Researcher: The target is a glutaredoxin, with this sequence: MTTTTLEKIQLQIAENPILLYMKGSPKLPSCGFSAQAVQALSACGERFAYVDILQNPDIRAELPKYANWPTFPQLWVDGELVGGCDIVIEMYQRGELQQLIKETADKYRSQPAEQQ

The starting binder is this nanobody: QVQLQESGGGLVQAGGSLRLSCATSTHIGRINVMAWFRQAPGKEREFVAVLRWRNGSADYANSVKNRFTISRDNAKNTVYLQMNSLKPEDTAVYYCAAGRYLGGYNPAEGNYNWGQGTQVTVSS

Structure prediction before any mutation:
């Protein structure tokens, strides 16, 4: 059975509490909006996952429809779309991004699976 | 890779309940997430629920919120879907999926395994 693009997106968002869809990678962003967003997110000091939509054209095509959000980057936290570059930067400048990211990272560390 | 076996499907009257099970093999890999999807005849497969394995947190499709509960048996590598207040529109084949994305920053490299499905039929 093959996983559809929509299913990939849903599973990616569910599996990764802090997830950035971006053009390029954190090491090598491919546009200024993605570069600013990933810089702000990285400065929050917690691990996060990313998807380079330039290397994933199926996701690039489907995610805007699924999210009802037409642009990249897109930051998803705890299963919810936070926003694109402008929102991420504004939240960072207000200290709100740092708090959200820390709380999310703490939430997913504070209830260890019994299989630990 | 990971082998998945669904069970618990069947025929039930509207308003009734069923509990689906999805057992995983212990043979390979770590499981990061387990999810339920469903496919009604002639429709695309749609998301139902997901459980993040490490911390037990869950999310649900809006159409099943407050009626369905995903849970796990920590001793058995088994995830459950408790389905209450069932409606005819819940009729579908229900599939279990497991994600084994292991610690990379790039989820697009992740791989997902699917069960063969279990039929749920809700009569009016």
């Amino acid at each position: 059975m093959t996983t559809t693009t929509l299913e990939k997106i849903q599973l990616q968002i569910a599996e990764n509490p802090i997830l950035l869809y971006m053009k390029g990678s954190p090491k090598l962003p491919s546009c200024g909006f993605s570069a600013q967003a990933v810089q702000a997110l990285s400065a929050c000091g917690e691990r996060f996952a990313y998807v380079d939509i330039l290397q994933n054209p199926d996701i690039r095509a489907e995610l805007p429809k699924y999210a009802n959000w037409p642009t990249f980057p897109q930051l998803w936290v705890d299963g919810e779309l936070v926003g694109g570059c402008d929102i991420v930067i504004e939240m960072y400048q207000r200290g709100e991004l740092q708090q959200l990211i820390k709380e999310t990272a703490d939430k997913y560390r504070s209830q260890p699976a019994e299989q630990q | 890779q990971v082998q998945l076996q669904e069970s618990g499907g069947g025929l039930v009257q509207a308003g009734g309940s069923l509990r689906l099970s999805c057992a995983t093999s212990t043979h390979i890999g770590r499981i990061n997430v387990m999810a339920w999807f469903r496919q009604a005849p002639g429709k695309e497969r749609e998301f139902v629920a997901v459980l993040r394995w490490r911390n037990g947190s869950a999310d649900y499709a809006n159409s099943v919120k407050n009626r369905f509960t995903i849970s796990r048996d920590n001793a058995k590598n088994t995830v459950y879907l408790q389905m209450n207040s069932l409606k005819p529109e819940d009729t579908a084949v229900y599939y279990c999926a497991a994600g084994r994305y292991l610690g990379g920053y790039n989820p697009a490299e992740g791989n997902y395994n699917w069960g063969q499905g279990t039929q749920v039929t809700v009569s009016s």

Where do they meet?

Modeller: Every structure and binding outcome here is computed by a model, and none is measured. Numbering is sequential along each chain, without an antibody scheme.

The site centres on the target's first helix. The binder's framework residues F37, R45, Y95 and W114 gather around target M1, E7 and L11. CDR1 meets target E15, and CDR2 covers target A14 and Y108. CDR3 reaches from the helix to the strand carrying target A49, Y50 and V51.

Researcher: Relative to the starting design, our first incumbent, would P107D be expected to raise or lower binding?

Modeller: Lower it, most likely. This CDR3 proline rests against target N16, A49 and V51, while the aspartate variant has no reliable placement. A charge plausibly suits that partly nonpolar patch poorly.

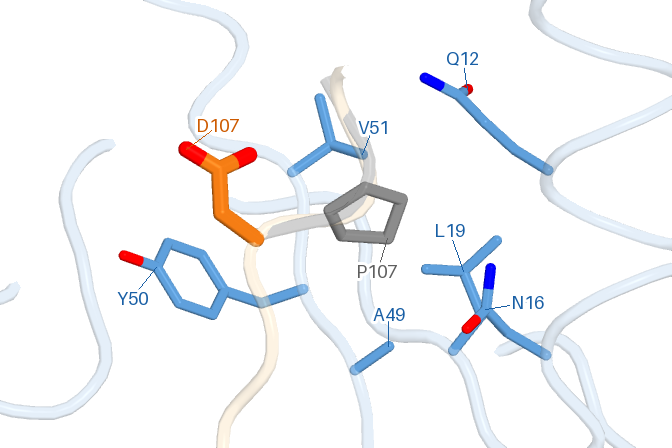
P107D is shown near target N16, A49 and V51, with the old side chain gray, the new one orange and target residues blue. Dashes in these pictures mark polar contacts in a single prediction; the text follows the consensus of the predictions, so the two can differ.

Researcher: If we make R54I, do we lose affinity?

Modeller: Yes, predicted affinity falls. R54, in CDR2, only brushes target Q111, P112 and A113, and the variant's binding geometry is uncertain. Such faint contacts don't explain the loss.

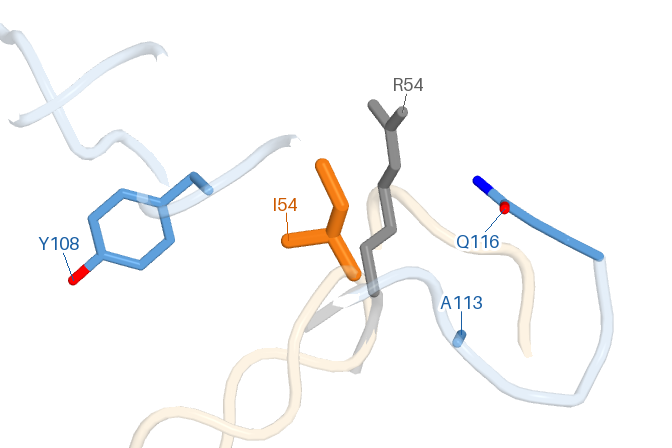
R54I is laid onto the earlier design's pose, near target Y108, A113 and Q116.

Researcher: Should I worry about what P107L does to binding?

Modeller: Yes, binding is predicted to worsen. No dependable arrangement replaces the proline's fit against target N16, A49 and V51. Leucine is nonpolar too, so size or shape may also matter here.

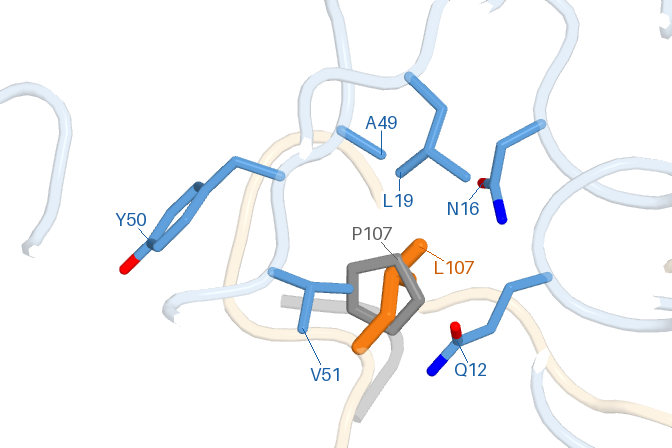
P107L is shown with target N16, A49, Y50 and V51.

Researcher: After Y112H, how well does this binder bind?

Modeller: Probably less well than before. This CDR3 tyrosine lies against target L11 and hydrogen-bonds to target E15. The variant cannot be placed with confidence; histidine may be too short to do both jobs.

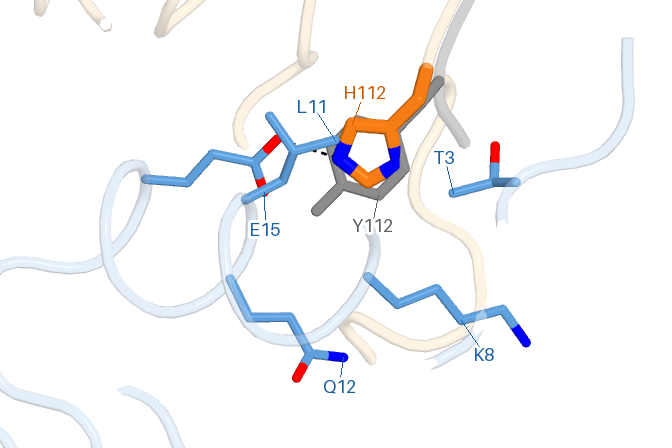
Y112H is shown with target K8, L11 and E15.

Researcher: Would N32S be expected to raise or lower binding?

Modeller: Raise it, most likely, and this becomes the incumbent. At this CDR1 position, both asparagine and serine touch target E15 and hydrogen-bond to it. The smaller donor may fit more easily, though the unchanged contacts don't establish why.

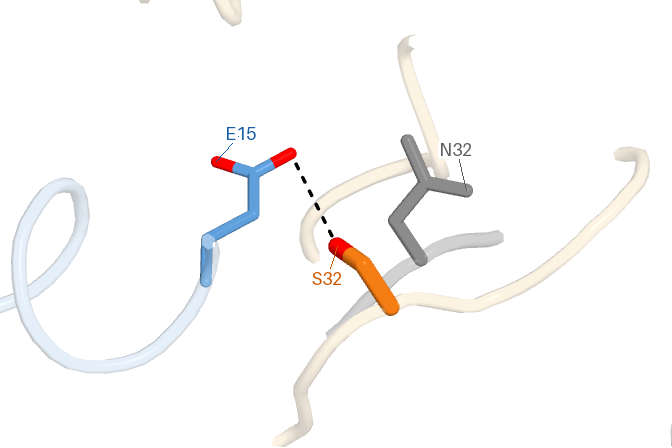
N32S is shown beside target E15.

Researcher: If we make S32A/R52Q/W53F/Y101W, do we lose affinity?

Modeller: Yes, predicted affinity falls sharply, and no trustworthy complex emerges. Alanine removes the hydroxyl that bonds to target E15. In CDR2, R52 bonds to the backbone of target A14 and leans on target Y108, which glutamine may not reach. Binder W53 has no steady contact, and binder Y101 only grazes target E15. The first two edits are natural suspects, but neither is isolated.

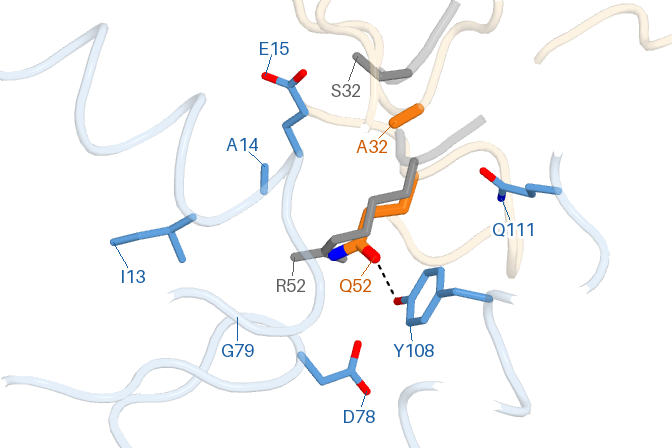
R52Q and S32A are shown with target A14, E15, D78 and Y108.

Researcher: Is R30Q/A35D/L102R/Y112E any cause for concern?

Modeller: Yes, binding is predicted to worsen greatly, with no clear docking arrangement. Glutamate replaces the ring against target L11 and could repel target E15. In CDR1, A35D puts a charge near that same leucine. Binder R30 and L102 have no lasting contacts. The blame cannot be assigned to one edit.

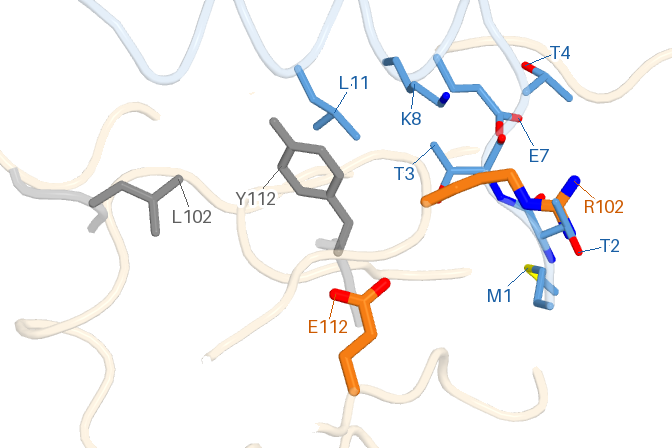
Y112E and L102R are laid onto the earlier design's pose, near target E7, K8 and L11.

Researcher: How well does it bind after Y105M?

Modeller: Probably far less well, and its position on the target becomes uncertain. This CDR3 tyrosine meets target Y50 in the starting design, but only skims target F48 in the incumbent. That light touch doesn't account for so large a loss.

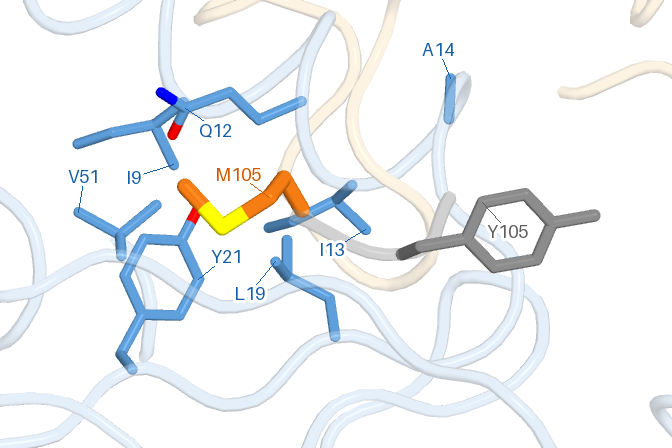
Y105M is laid onto the earlier design's pose, near target Q12, L19 and V51.

Researcher: Relative to the incumbent, would H27R/N55G/S57K/A108G raise or lower binding?

Modeller: Raise it, the predictions say, so all four edits carry forward. In CDR2, S57 only grazes target Y108, whereas lysine reaches target D78 and hydrogen-bonds to its backbone. In CDR3, A108G trades light contact with target Q12 and V51 for a backbone hydrogen bond to target Y50, perhaps because glycine lets the loop approach.

N55G loosens contact with target Y108, and CDR1 position 27 has no steady contact either way. Binder R52 also gains contact with target P17 and a salt bridge to target D78, while binder E109 bonds to target N56. No single edit can take the credit.

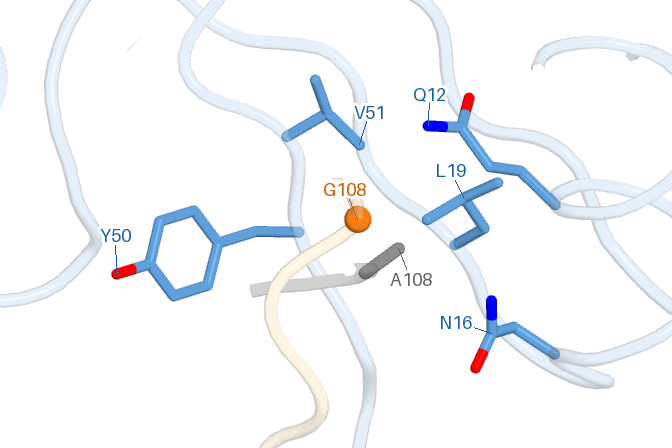
A108G is shown with target Q12, Y50 and V51.

Researcher: If we make P107V, do we lose affinity?

Modeller: No, we are predicted to gain it, making this the incumbent. By now the proline only brushes target Y50. Valine nestles against target N16 and A49 and forms a backbone hydrogen bond with target Y50. Its compact shape and its backbone NH, which proline lacks, may both help.

Binder Y105 also pairs with that tyrosine's backbone and meets target R47, while binder G108 and E109 lose their new hydrogen bonds. The leucine step uses an earlier background, so it is an imperfect comparison.

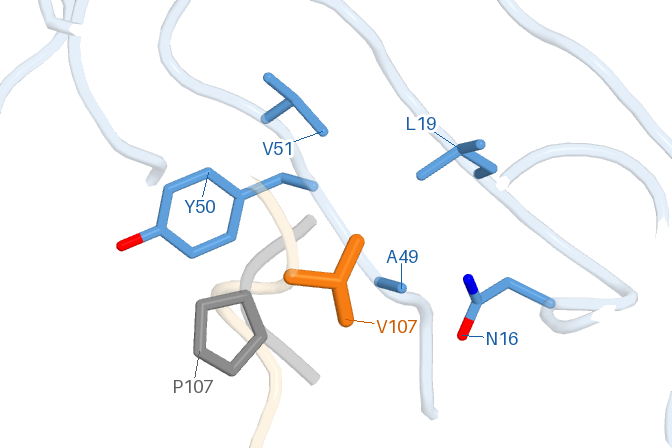
P107V is shown with target N16, A49 and Y50.

Researcher: Should I worry about G108T?

Modeller: Yes, binding is expected to be much weaker. The glycine lightly touches target Q12, Y50, V51 and N56; threonine keeps only Q12. Binder V107 shifts from target N16 toward Q12 and V51, and framework R72 loses a salt bridge to target E114. A branched side chain may distort the loop.

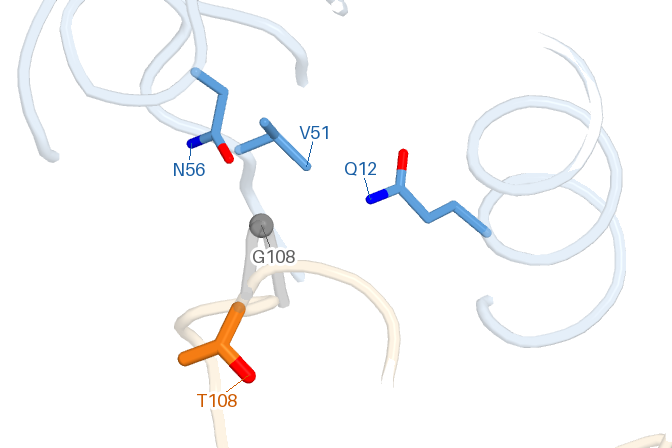
G108T is shown with target Q12, V51 and N56.

Researcher: After V107W, how well does it bind?

Modeller: Probably much less well. Tryptophan lies against target Q12 and E15, giving up valine's contacts with target N16 and A49 and the backbone bond to target Y50. The ring seems too large to sit beside the strand.

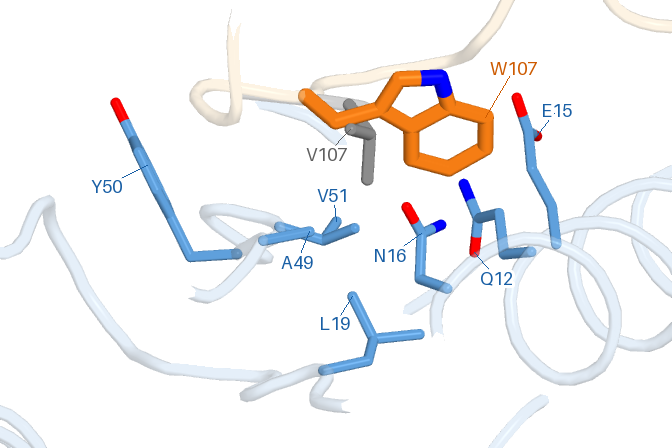
V107W is shown with target Q12, E15, N16 and Y50.

Researcher: Would you expect G108P to raise or lower binding?

Modeller: Lower it, most likely by a lot. Proline loses glycine's light contacts, and binder V107 again leaves target N16. A new salt bridge from binder E109 to target K8 doesn't compensate. As with threonine, I infer that the loop needs something small and flexible here.

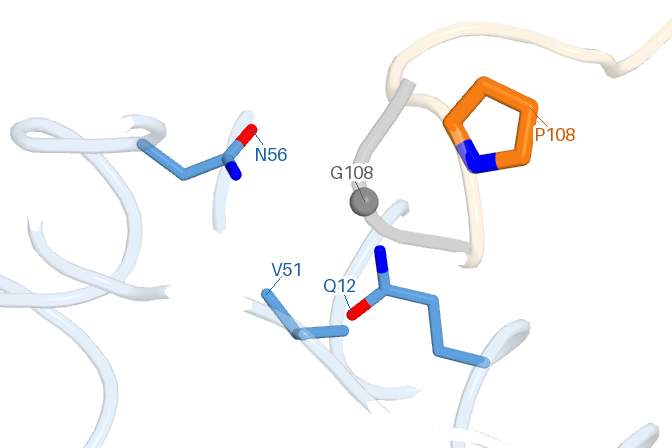
G108P is shown with target Q12, V51 and N56.

Researcher: Do we lose affinity with I28M/R52K/G56K/Y112L?

Modeller: Yes, modelled affinity drops steeply, leaving no reliable complex. Binder I28 and G56 have no steady contacts, but binder R52 engages target A14, P17, D78 and Y108, and binder Y112 engages target K8, L11 and E15. Lysine lacks arginine's broad bonding group, and leucine lacks tyrosine's hydroxyl. Either could matter, but this step doesn't separate the edits.

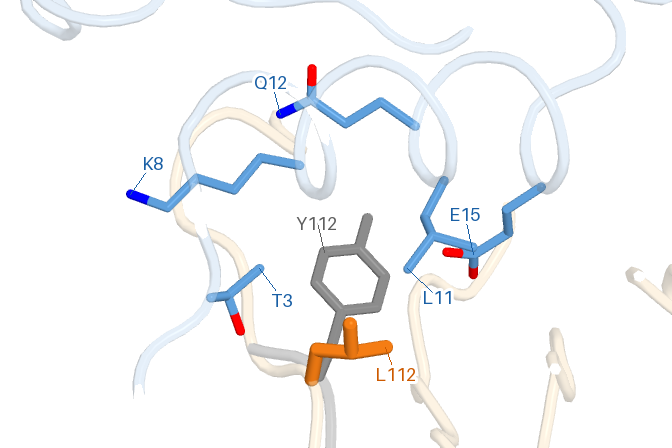
Y112L is shown with target K8, L11 and E15.

Researcher: Should Y112Q concern me?

Modeller: Yes, binding is predicted to suffer badly. Glutamine still touches target L11, but loses target K8 and E15, including the hydrogen bond. Together with histidine's result, this suggests the helix favors a broad ring with a hydroxyl at its tip.

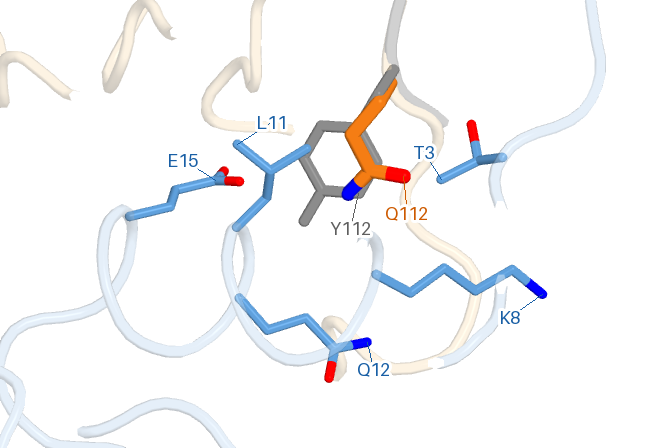
Y112Q is shown with target K8, L11 and E15.

Researcher: How well does the binder do after R52L?

Modeller: It probably binds far less well, and it has no convincing placement. Leucine's side chain can neither hydrogen-bond to the backbone of target A14 nor form a salt bridge with target D78, which plausibly explains the loss.

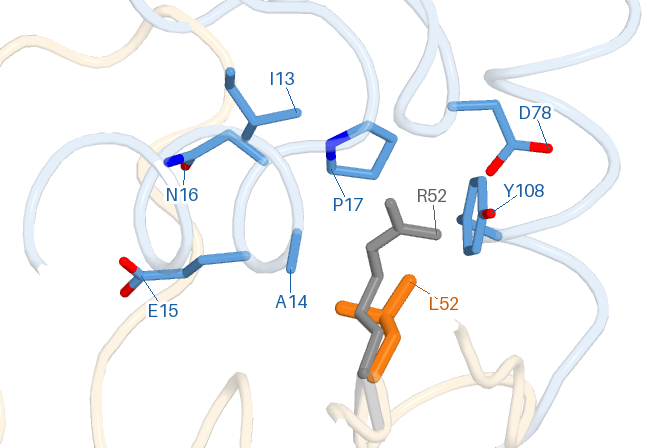
R52L is laid onto the earlier design's pose, near target A14, P17, D78 and Y108.

Researcher: Would R30I be expected to raise or lower binding?

Modeller: Neither; it would likely leave binding about the same, so the incumbent stays. This CDR1 arginine just grazes target Q115, and isoleucine makes no steady contact. The bridge from binder R72 to target E114 also disappears, suggesting that it contributes little.

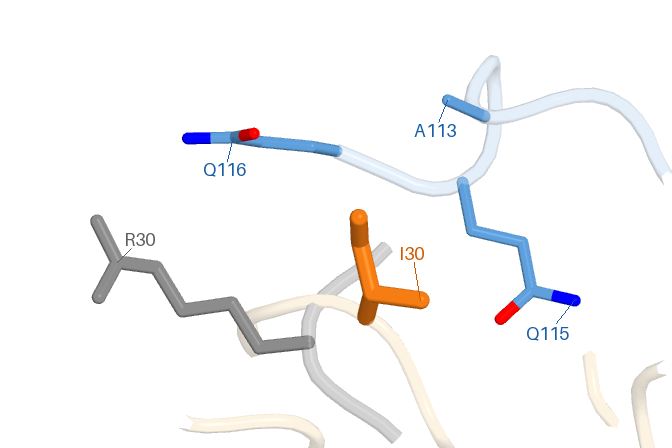
R30I is shown with target A113, Q115 and Q116.

Researcher: Which design is best overall?

Modeller: The one carrying H27R/N32S/N55G/S57K/P107V/A108G, which has a confidently modelled interface and is predicted to bind far better than the start: QVQLQESGGGLVQAGGSLRLSCATSTRIGRISVMAWFRQAPGKEREFVAVLRWRGGKADYANSVKNRFTISRDNAKNTVYLQMNSLKPEDTAVYYCAAGRYLGGYNVGEGNYNWGQGTQVTVSS

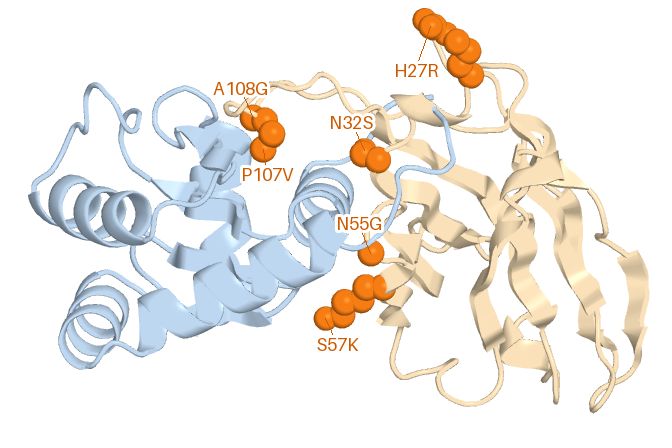
The whole final complex shows the target in pale blue and the binder in pale orange, with side chains that differ from the start as orange spheres.

Researcher: What does this target want from a binder?

Modeller: Along the target helix, the predictions favor tyrosine at binder position 112 and a small donor, serine, at 32, both bonding to target E15. The framework contacts around target M1, E7 and L11 persist, though no edit probes them.

In CDR2, they favor arginine at 52, linking target A14 and D78. Lysine at binder 57 also meets that aspartate, but is supported only as part of a combined step.

In CDR3, they favor backbone pairing with target Y50, with tyrosine at 105, compact valine at 107 and glycine at 108. They disfavor aspartate or larger nonpolar residues at 107, threonine or proline at 108, and giving up the binder's R52, Y105 or Y112.